Let's begin with a tryptophan. It sits on a loop of our target, a bacterial nucleoside kinase, and all three binding loops of our starting nanobody gather around its broad ring.

Target sequence: MGIKNYLIEGGSGTGKTSVATELERRGYHVVHGDRVLAYVGDPETGQALAGPPKGADRIVWGYAHWIWPVDKVRVIAADTTYPVTFFCGGSRNFHKFLDLFDKVFVLDTDVETLNRRLDGRPNEPGFEPAERALVLRYHDTREYLPAGINIDTAGTVQSVVDGILAQLT

Starting nanobody: QVQLVESGGGLVQPGGSLRLSCAASGFTVSEYIMIWVRQAPGKGPEWIARILAGGQTGRDDSTKGRFTISRDNAKNTLYLQMTSLKPEDTALYYCARGESPFLHADYRGPGTQVTVSS

Every structure and binding effect here is computed, not measured in a laboratory. Numbering runs sequentially along each chain, without an antibody scheme.

That tryptophan is target W66, met by the binder's I33 in CDR1, L52 in CDR2 and P101 in CDR3. We compare each variant with the running best, initially this starting design.

## Trial 1: L52->Y

The predicted effect of L52->Y on affinity is beneficial. Tyrosine keeps leucine's contacts with target Y39 and W66 and extends to V40, while binder A53 gains target V36. The wider packing may outweigh the hydrogen bonds that binder Q56 loses to the target backbone. We carry Y52 forward.

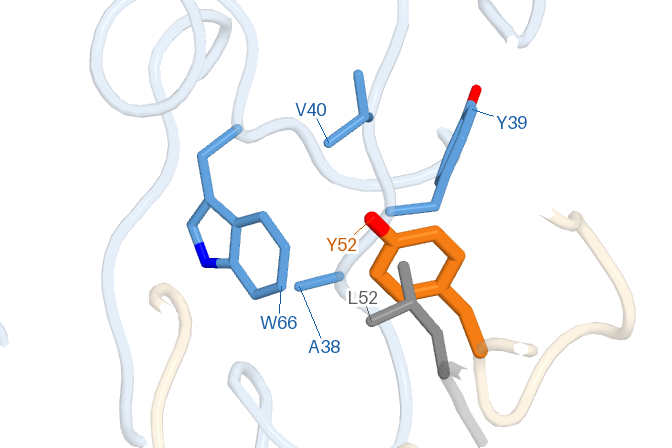
L52->Y beside target Y39, V40 and W66, with the old side chain gray, the new one orange and target residues blue. Here and below, any dashes link polar atoms that lie close in one sampled model; the text counts only contacts that most of the models share.

## Trial 2: Y52->L/F102->Y

So, Y52->L/F102->Y versus the running best: the variant is predicted to bind more weakly. Leucine gives up target V40, and in CDR3 the new tyrosine keeps target G62 but loses Y63. Since this also undoes the previous gain, we cannot judge the added hydroxyl separately.

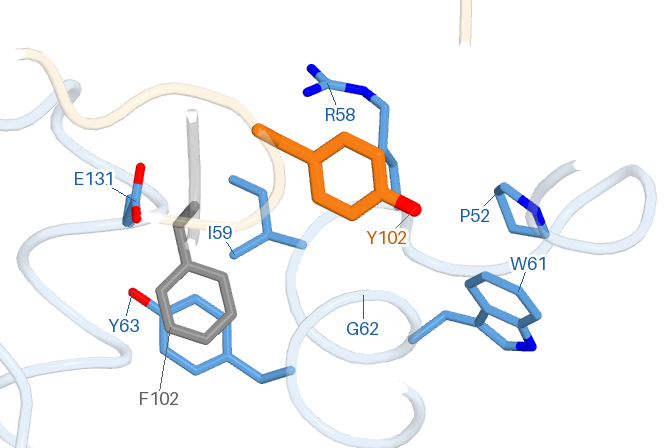
F102->Y with target G62, Y63 and E131.

## Trial 3: H104->P

By the model's reckoning, H104->P makes a far weaker binder than the running best. This CDR3 histidine hydrogen-bonds to target E124 and E131. Proline cannot donate such bonds and restricts the backbone. Either could matter, but the variant cannot be placed reliably on the target.

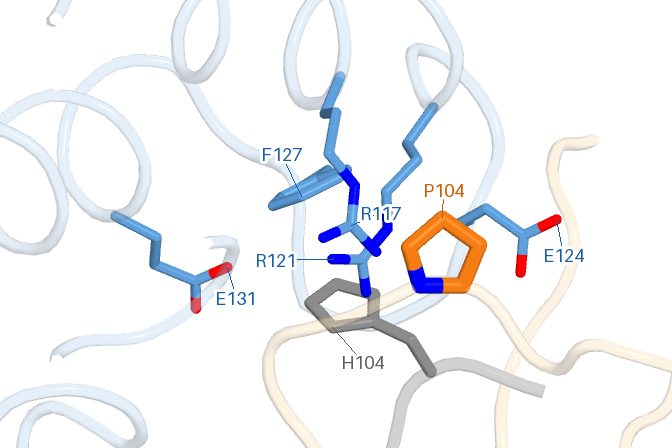
H104->P with target R121, E124 and E131.

## Trial 4: Y52->A

The Y52->A variant is likely to bind about as well as the running best. Alanine retains target Y39 but loses V40 and W66. The nanobody repositions, perhaps compensating: its R50 now meets target V40 and hydrogen-bonds to the backbone of target A50. We keep tyrosine.

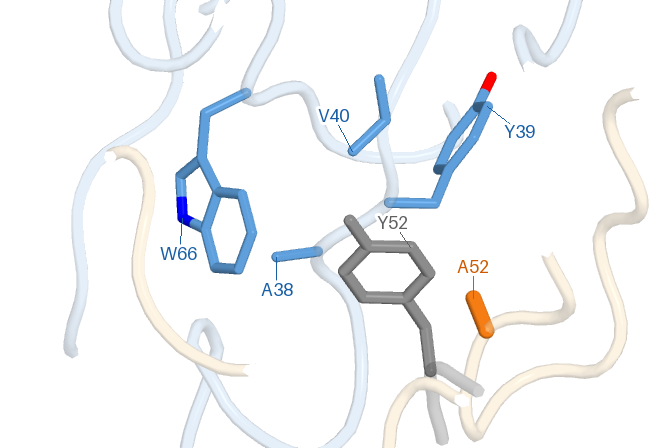
Y52->A with target Y39, V40 and W66.

## Trial 5: E31->Q

Next is E31->Q, probably indistinguishable from the running best in predicted affinity. This CDR1 position hydrogen-bonds to target R35 through its backbone before and after, which may explain why removing the charge matters little. E31 stays.

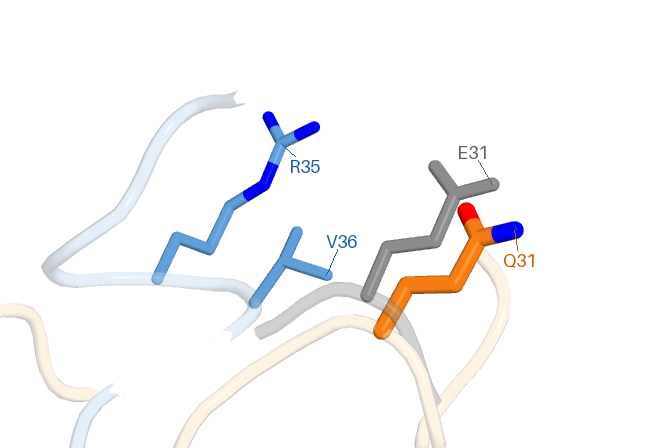
E31->Q with target R35 and V36.

## Trial 6: E31->R/T57->S

Against the running best, E31->R/T57->S loses on computed affinity. Arginine forfeits the backbone bond to target R35, possibly through repulsion between like charges. In CDR2, threonine and serine both just graze target L49 and A50. We cannot separate the two effects, and keep neither substitution.

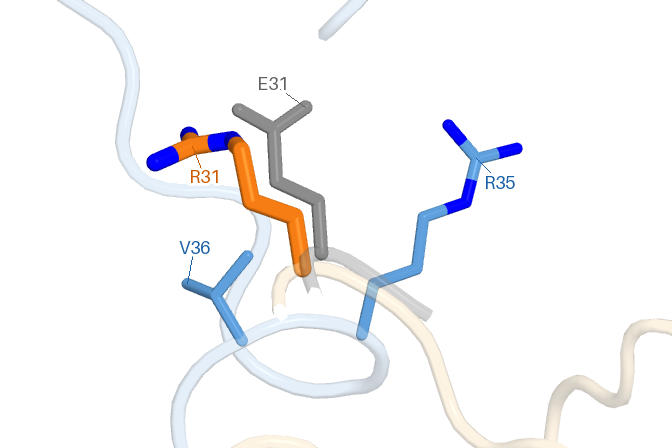
E31->R with target R35 and V36.

## Trial 7: Y52->N

For Y52->N, the expected effect on affinity is severely detrimental. A small polar amide may be a poor partner for target Y39, V40 and W66, where the ring rests. Size alone cannot explain it, given alanine's tie, and we have no trustworthy structure to inspect.

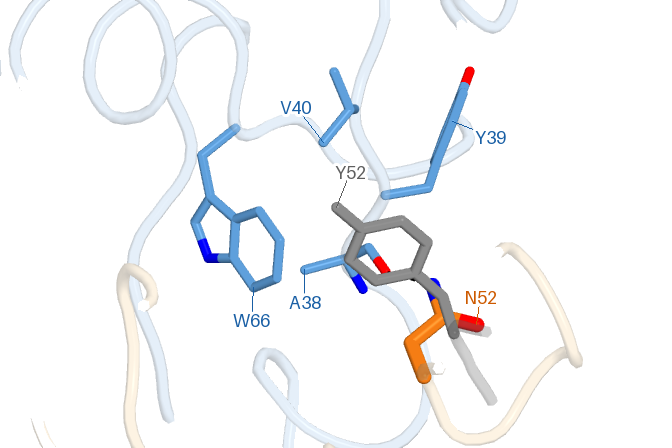
Y52->N with target Y39, V40 and W66.

## Trial 8: P101->F

Now P101->F versus the running best: the variant is modelled to bind tighter. Proline lies against target W66; phenylalanine keeps that contact and spreads onto the target helix at I59, G62 and Y63. Burying this largely nonpolar surface plausibly explains the gain. Binder F102 also picks up target L134. We carry F101 forward.

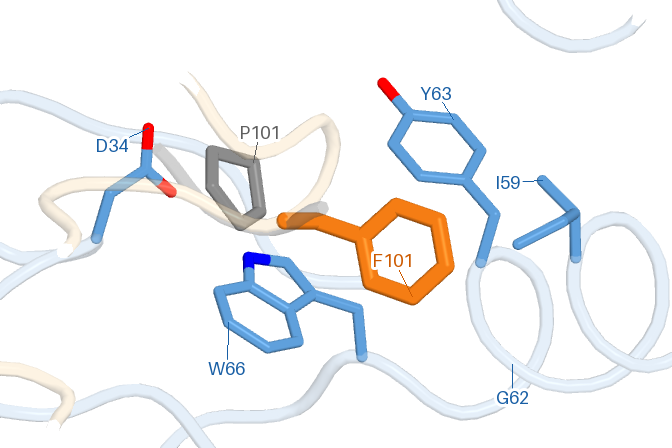
P101->F with target I59, G62, Y63 and W66.

## Trial 9: S100->T

As the model sees it, S100->T gives a weaker binder than the running best. Serine nestles against target D34, whereas threonine only skims target W66 and P125. Binder F102 also loses target V135 and Y138, suggesting that the extra methyl group disturbs how CDR3 sits.

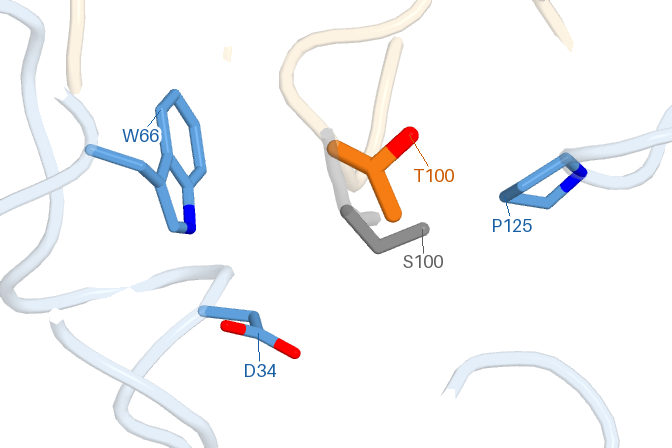
S100->T with target D34, W66 and P125.

## Trial 10: H104->P

With F101 in place, H104->P is likely to bind far less avidly than the running best. Proline still touches target E124 but loses histidine's hydrogen bond to it and the contact with target R121. Binder F101 also leaves target I59, so both polar bonding and loop shape may suffer.

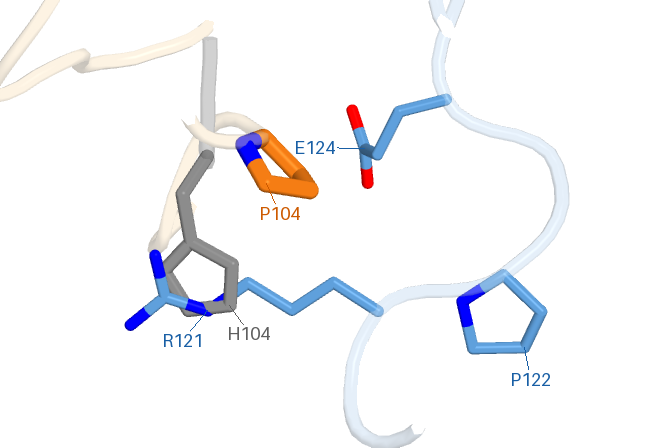
H104->P with target R121, P122 and E124.

## Trial 11: I33->L

Consider I33->L, predicted to be much looser than the running best. Isoleucine leans on target W66, while its isomer leucine finds no lasting partner. Binder F101 loses target I59, and binder F102 loses target Y63. Side-chain shape apparently matters here, beyond hydrophobicity.

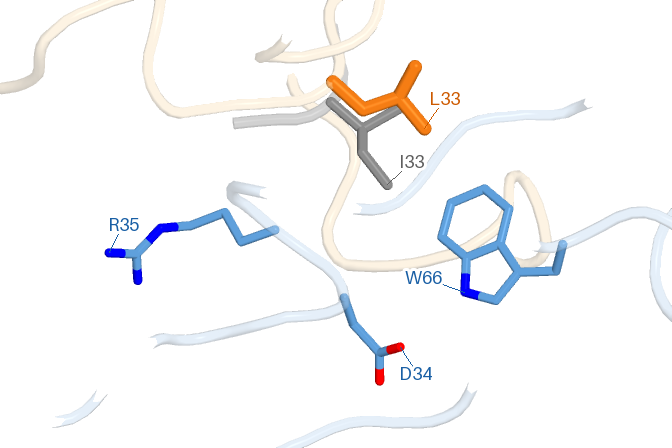
I33->L with target D34, R35 and W66.

## Trial 12: G58->M

Against the running best, G58->M loses heavily on predicted affinity. This CDR2 glycine merely brushes target A50. Methionine reaches target R58, but binder Y52 and A53 come away from target Y39 and V36, respectively. The added bulk may unseat the loop.

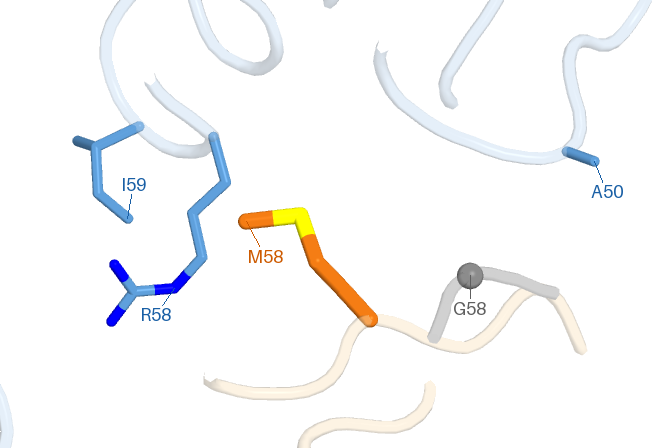
G58->M with target A50, R58 and I59.

## Trial 13: R59->F/E99->D

The computed effect of R59->F/E99->D on affinity is detrimental. In CDR2, phenylalanine preserves arginine's backbone bond to target A50. In CDR3, aspartate loses glutamate's contact with target R35, perhaps because it is shorter. Either substitution could contribute, and both are dropped.

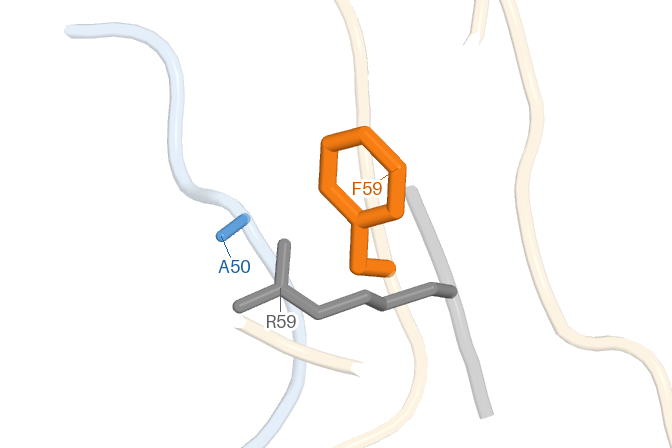
R59->F with target A50.

## Trial 14: Y52->I

So, Y52->I versus the running best: we expect much weaker binding. Isoleucine holds target Y39 and W66 but loses V40, and binder A53 loses target V36. Alanine gives up those contacts too and ties, so they do not explain the drop. Branching near the backbone might fit poorly.

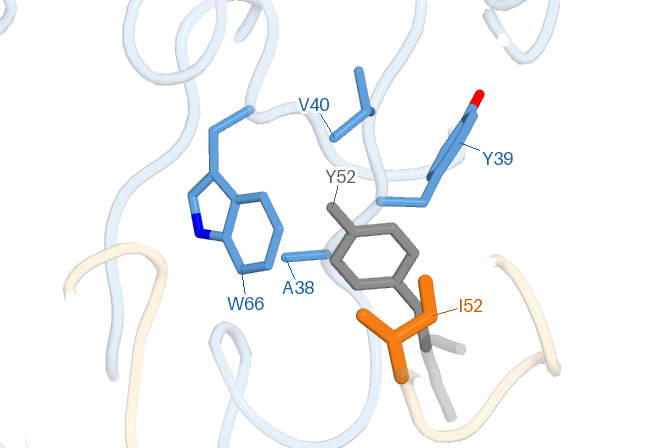
Y52->I with target Y39, V40 and W66.

## Trial 15: Y52->L/G54->L

By the model's reckoning, Y52->L/G54->L is a stronger binder than the running best. L52 keeps target Y39 and W66 and releases V40, whose backbone again bonds to binder Q56. Where glycine has no stable partner, L54 reaches target L37, P69 and K72. That patch plausibly suits leucine, since even lysine has a hydrocarbon stem. G54->L is never tried alone, so the pair shares the credit, and both go forward.

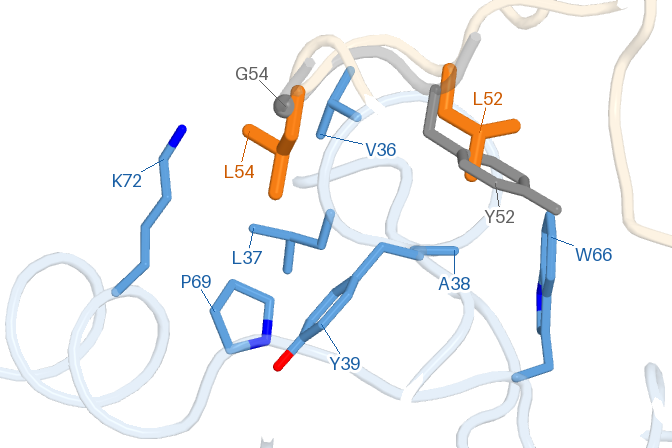
Y52->L/G54->L with target L37, Y39, W66, P69 and K72.

## Trial 16: A53->P

The A53->P variant is expected to bind far less avidly than the running best. Alanine sits against target V36, while proline meets target R35 instead. Binder E99 loses its salt bridge to that arginine, and binder L54 loses target P69. Proline's rigid ring may distort CDR2.

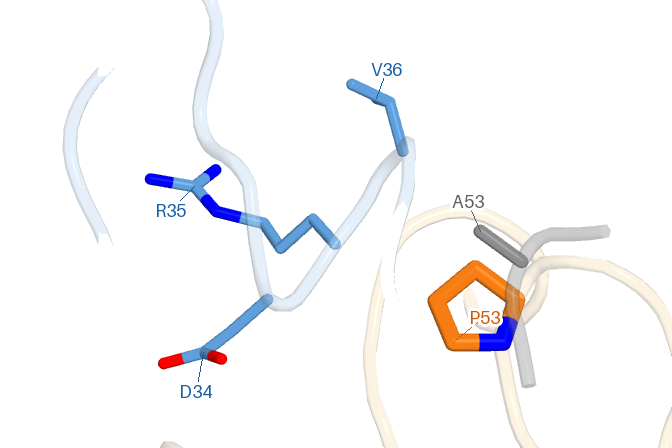
A53->P with target D34, R35 and V36.

## Trial 17: L52->A

Take L52->A, probably far looser than the running best, according to the prediction. Alanine keeps target Y39 but loses W66, and the nanobody moves, pulling its L54 from target P69 and its Q56 from target V40. Recall alanine's earlier tie: repositioning may cost more with L54 and F101 present.

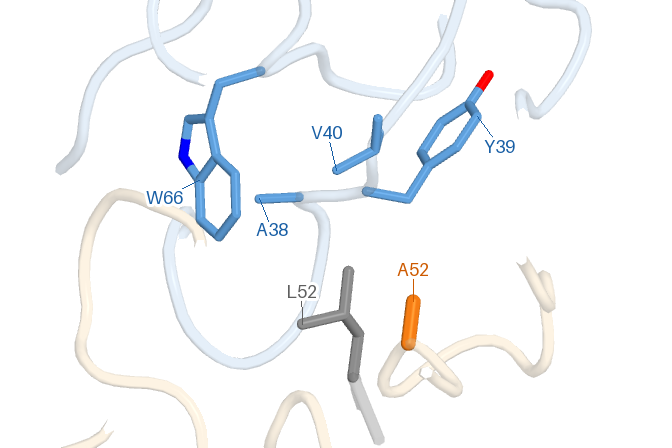
L52->A with target Y39, V40 and W66.

## Trial 18: I33->V/F102->Y

Against the running best, I33->V/F102->Y loses badly on modelled affinity. The shorter valine leaves target W66. Phenylalanine lies among target S12, Y63, E131, V135 and Y138, whereas tyrosine holds none of them steadily, perhaps lacking room for its hydroxyl. We cannot apportion the loss, and keep neither substitution.

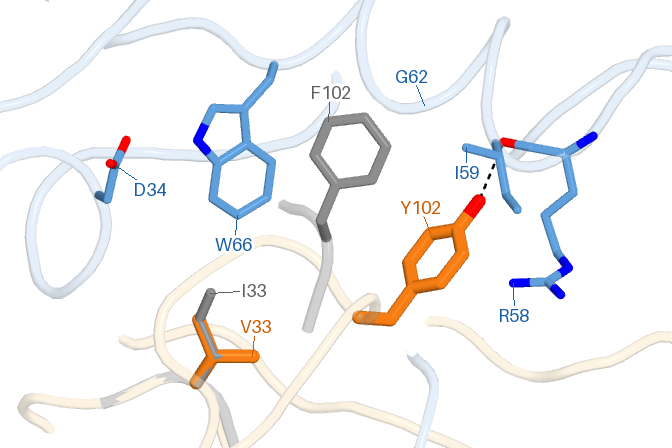
I33->V/F102->Y with target D34, I59, G62 and W66, the old binder laid onto the new pose.

The overall best comes from trial 15 and is predicted to bind far better than the start. With position 52 back at leucine, its net substitutions are G54->L/P101->F.

Final nanobody: QVQLVESGGGLVQPGGSLRLSCAASGFTVSEYIMIWVRQAPGKGPEWIARILALGQTGRDDSTKGRFTISRDNAKNTLYLQMTSLKPEDTALYYCARGESFFLHADYRGPGTQVTVSS

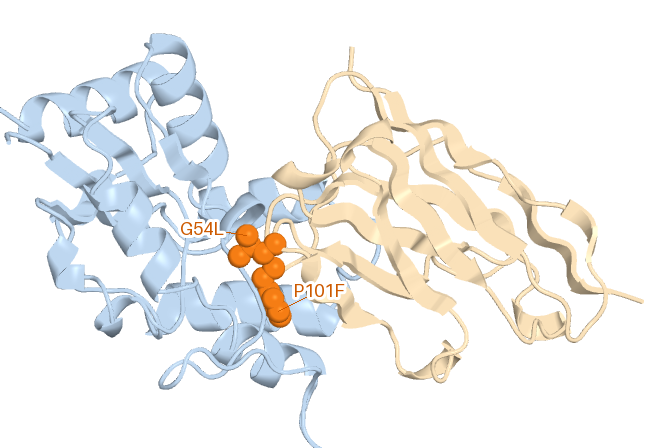
The whole final complex, target pale blue and binder pale orange, with the changed side chains, L54 and F101, as orange spheres.

So what does this target want? The predictions favor close hydrophobic packing around its W66, with isoleucine at binder position 33 and phenylalanine at 101, extended by phenylalanine at 102 toward target V135 and Y138. In CDR2, they favor leucines at 52 and 54 together, covering target Y39 and the patch at L37, P69 and K72. With glycine at 54, tyrosine outranks leucine at 52.

Around that core, they favor keeping the polar partners: binder Y32 and E99 at target R35, binder Q56 at the target backbone, and binder H104 near target R121 and E124. Binder positions 53, 58 and 100 fare best with their small original residues.

They argue against proline at binder 53 or 104, leucine at 33, and asparagine or isoleucine at 52, where alanine also fares poorly in the final setting. Tyrosine at 102 is suspect too, though we see it only alongside other substitutions.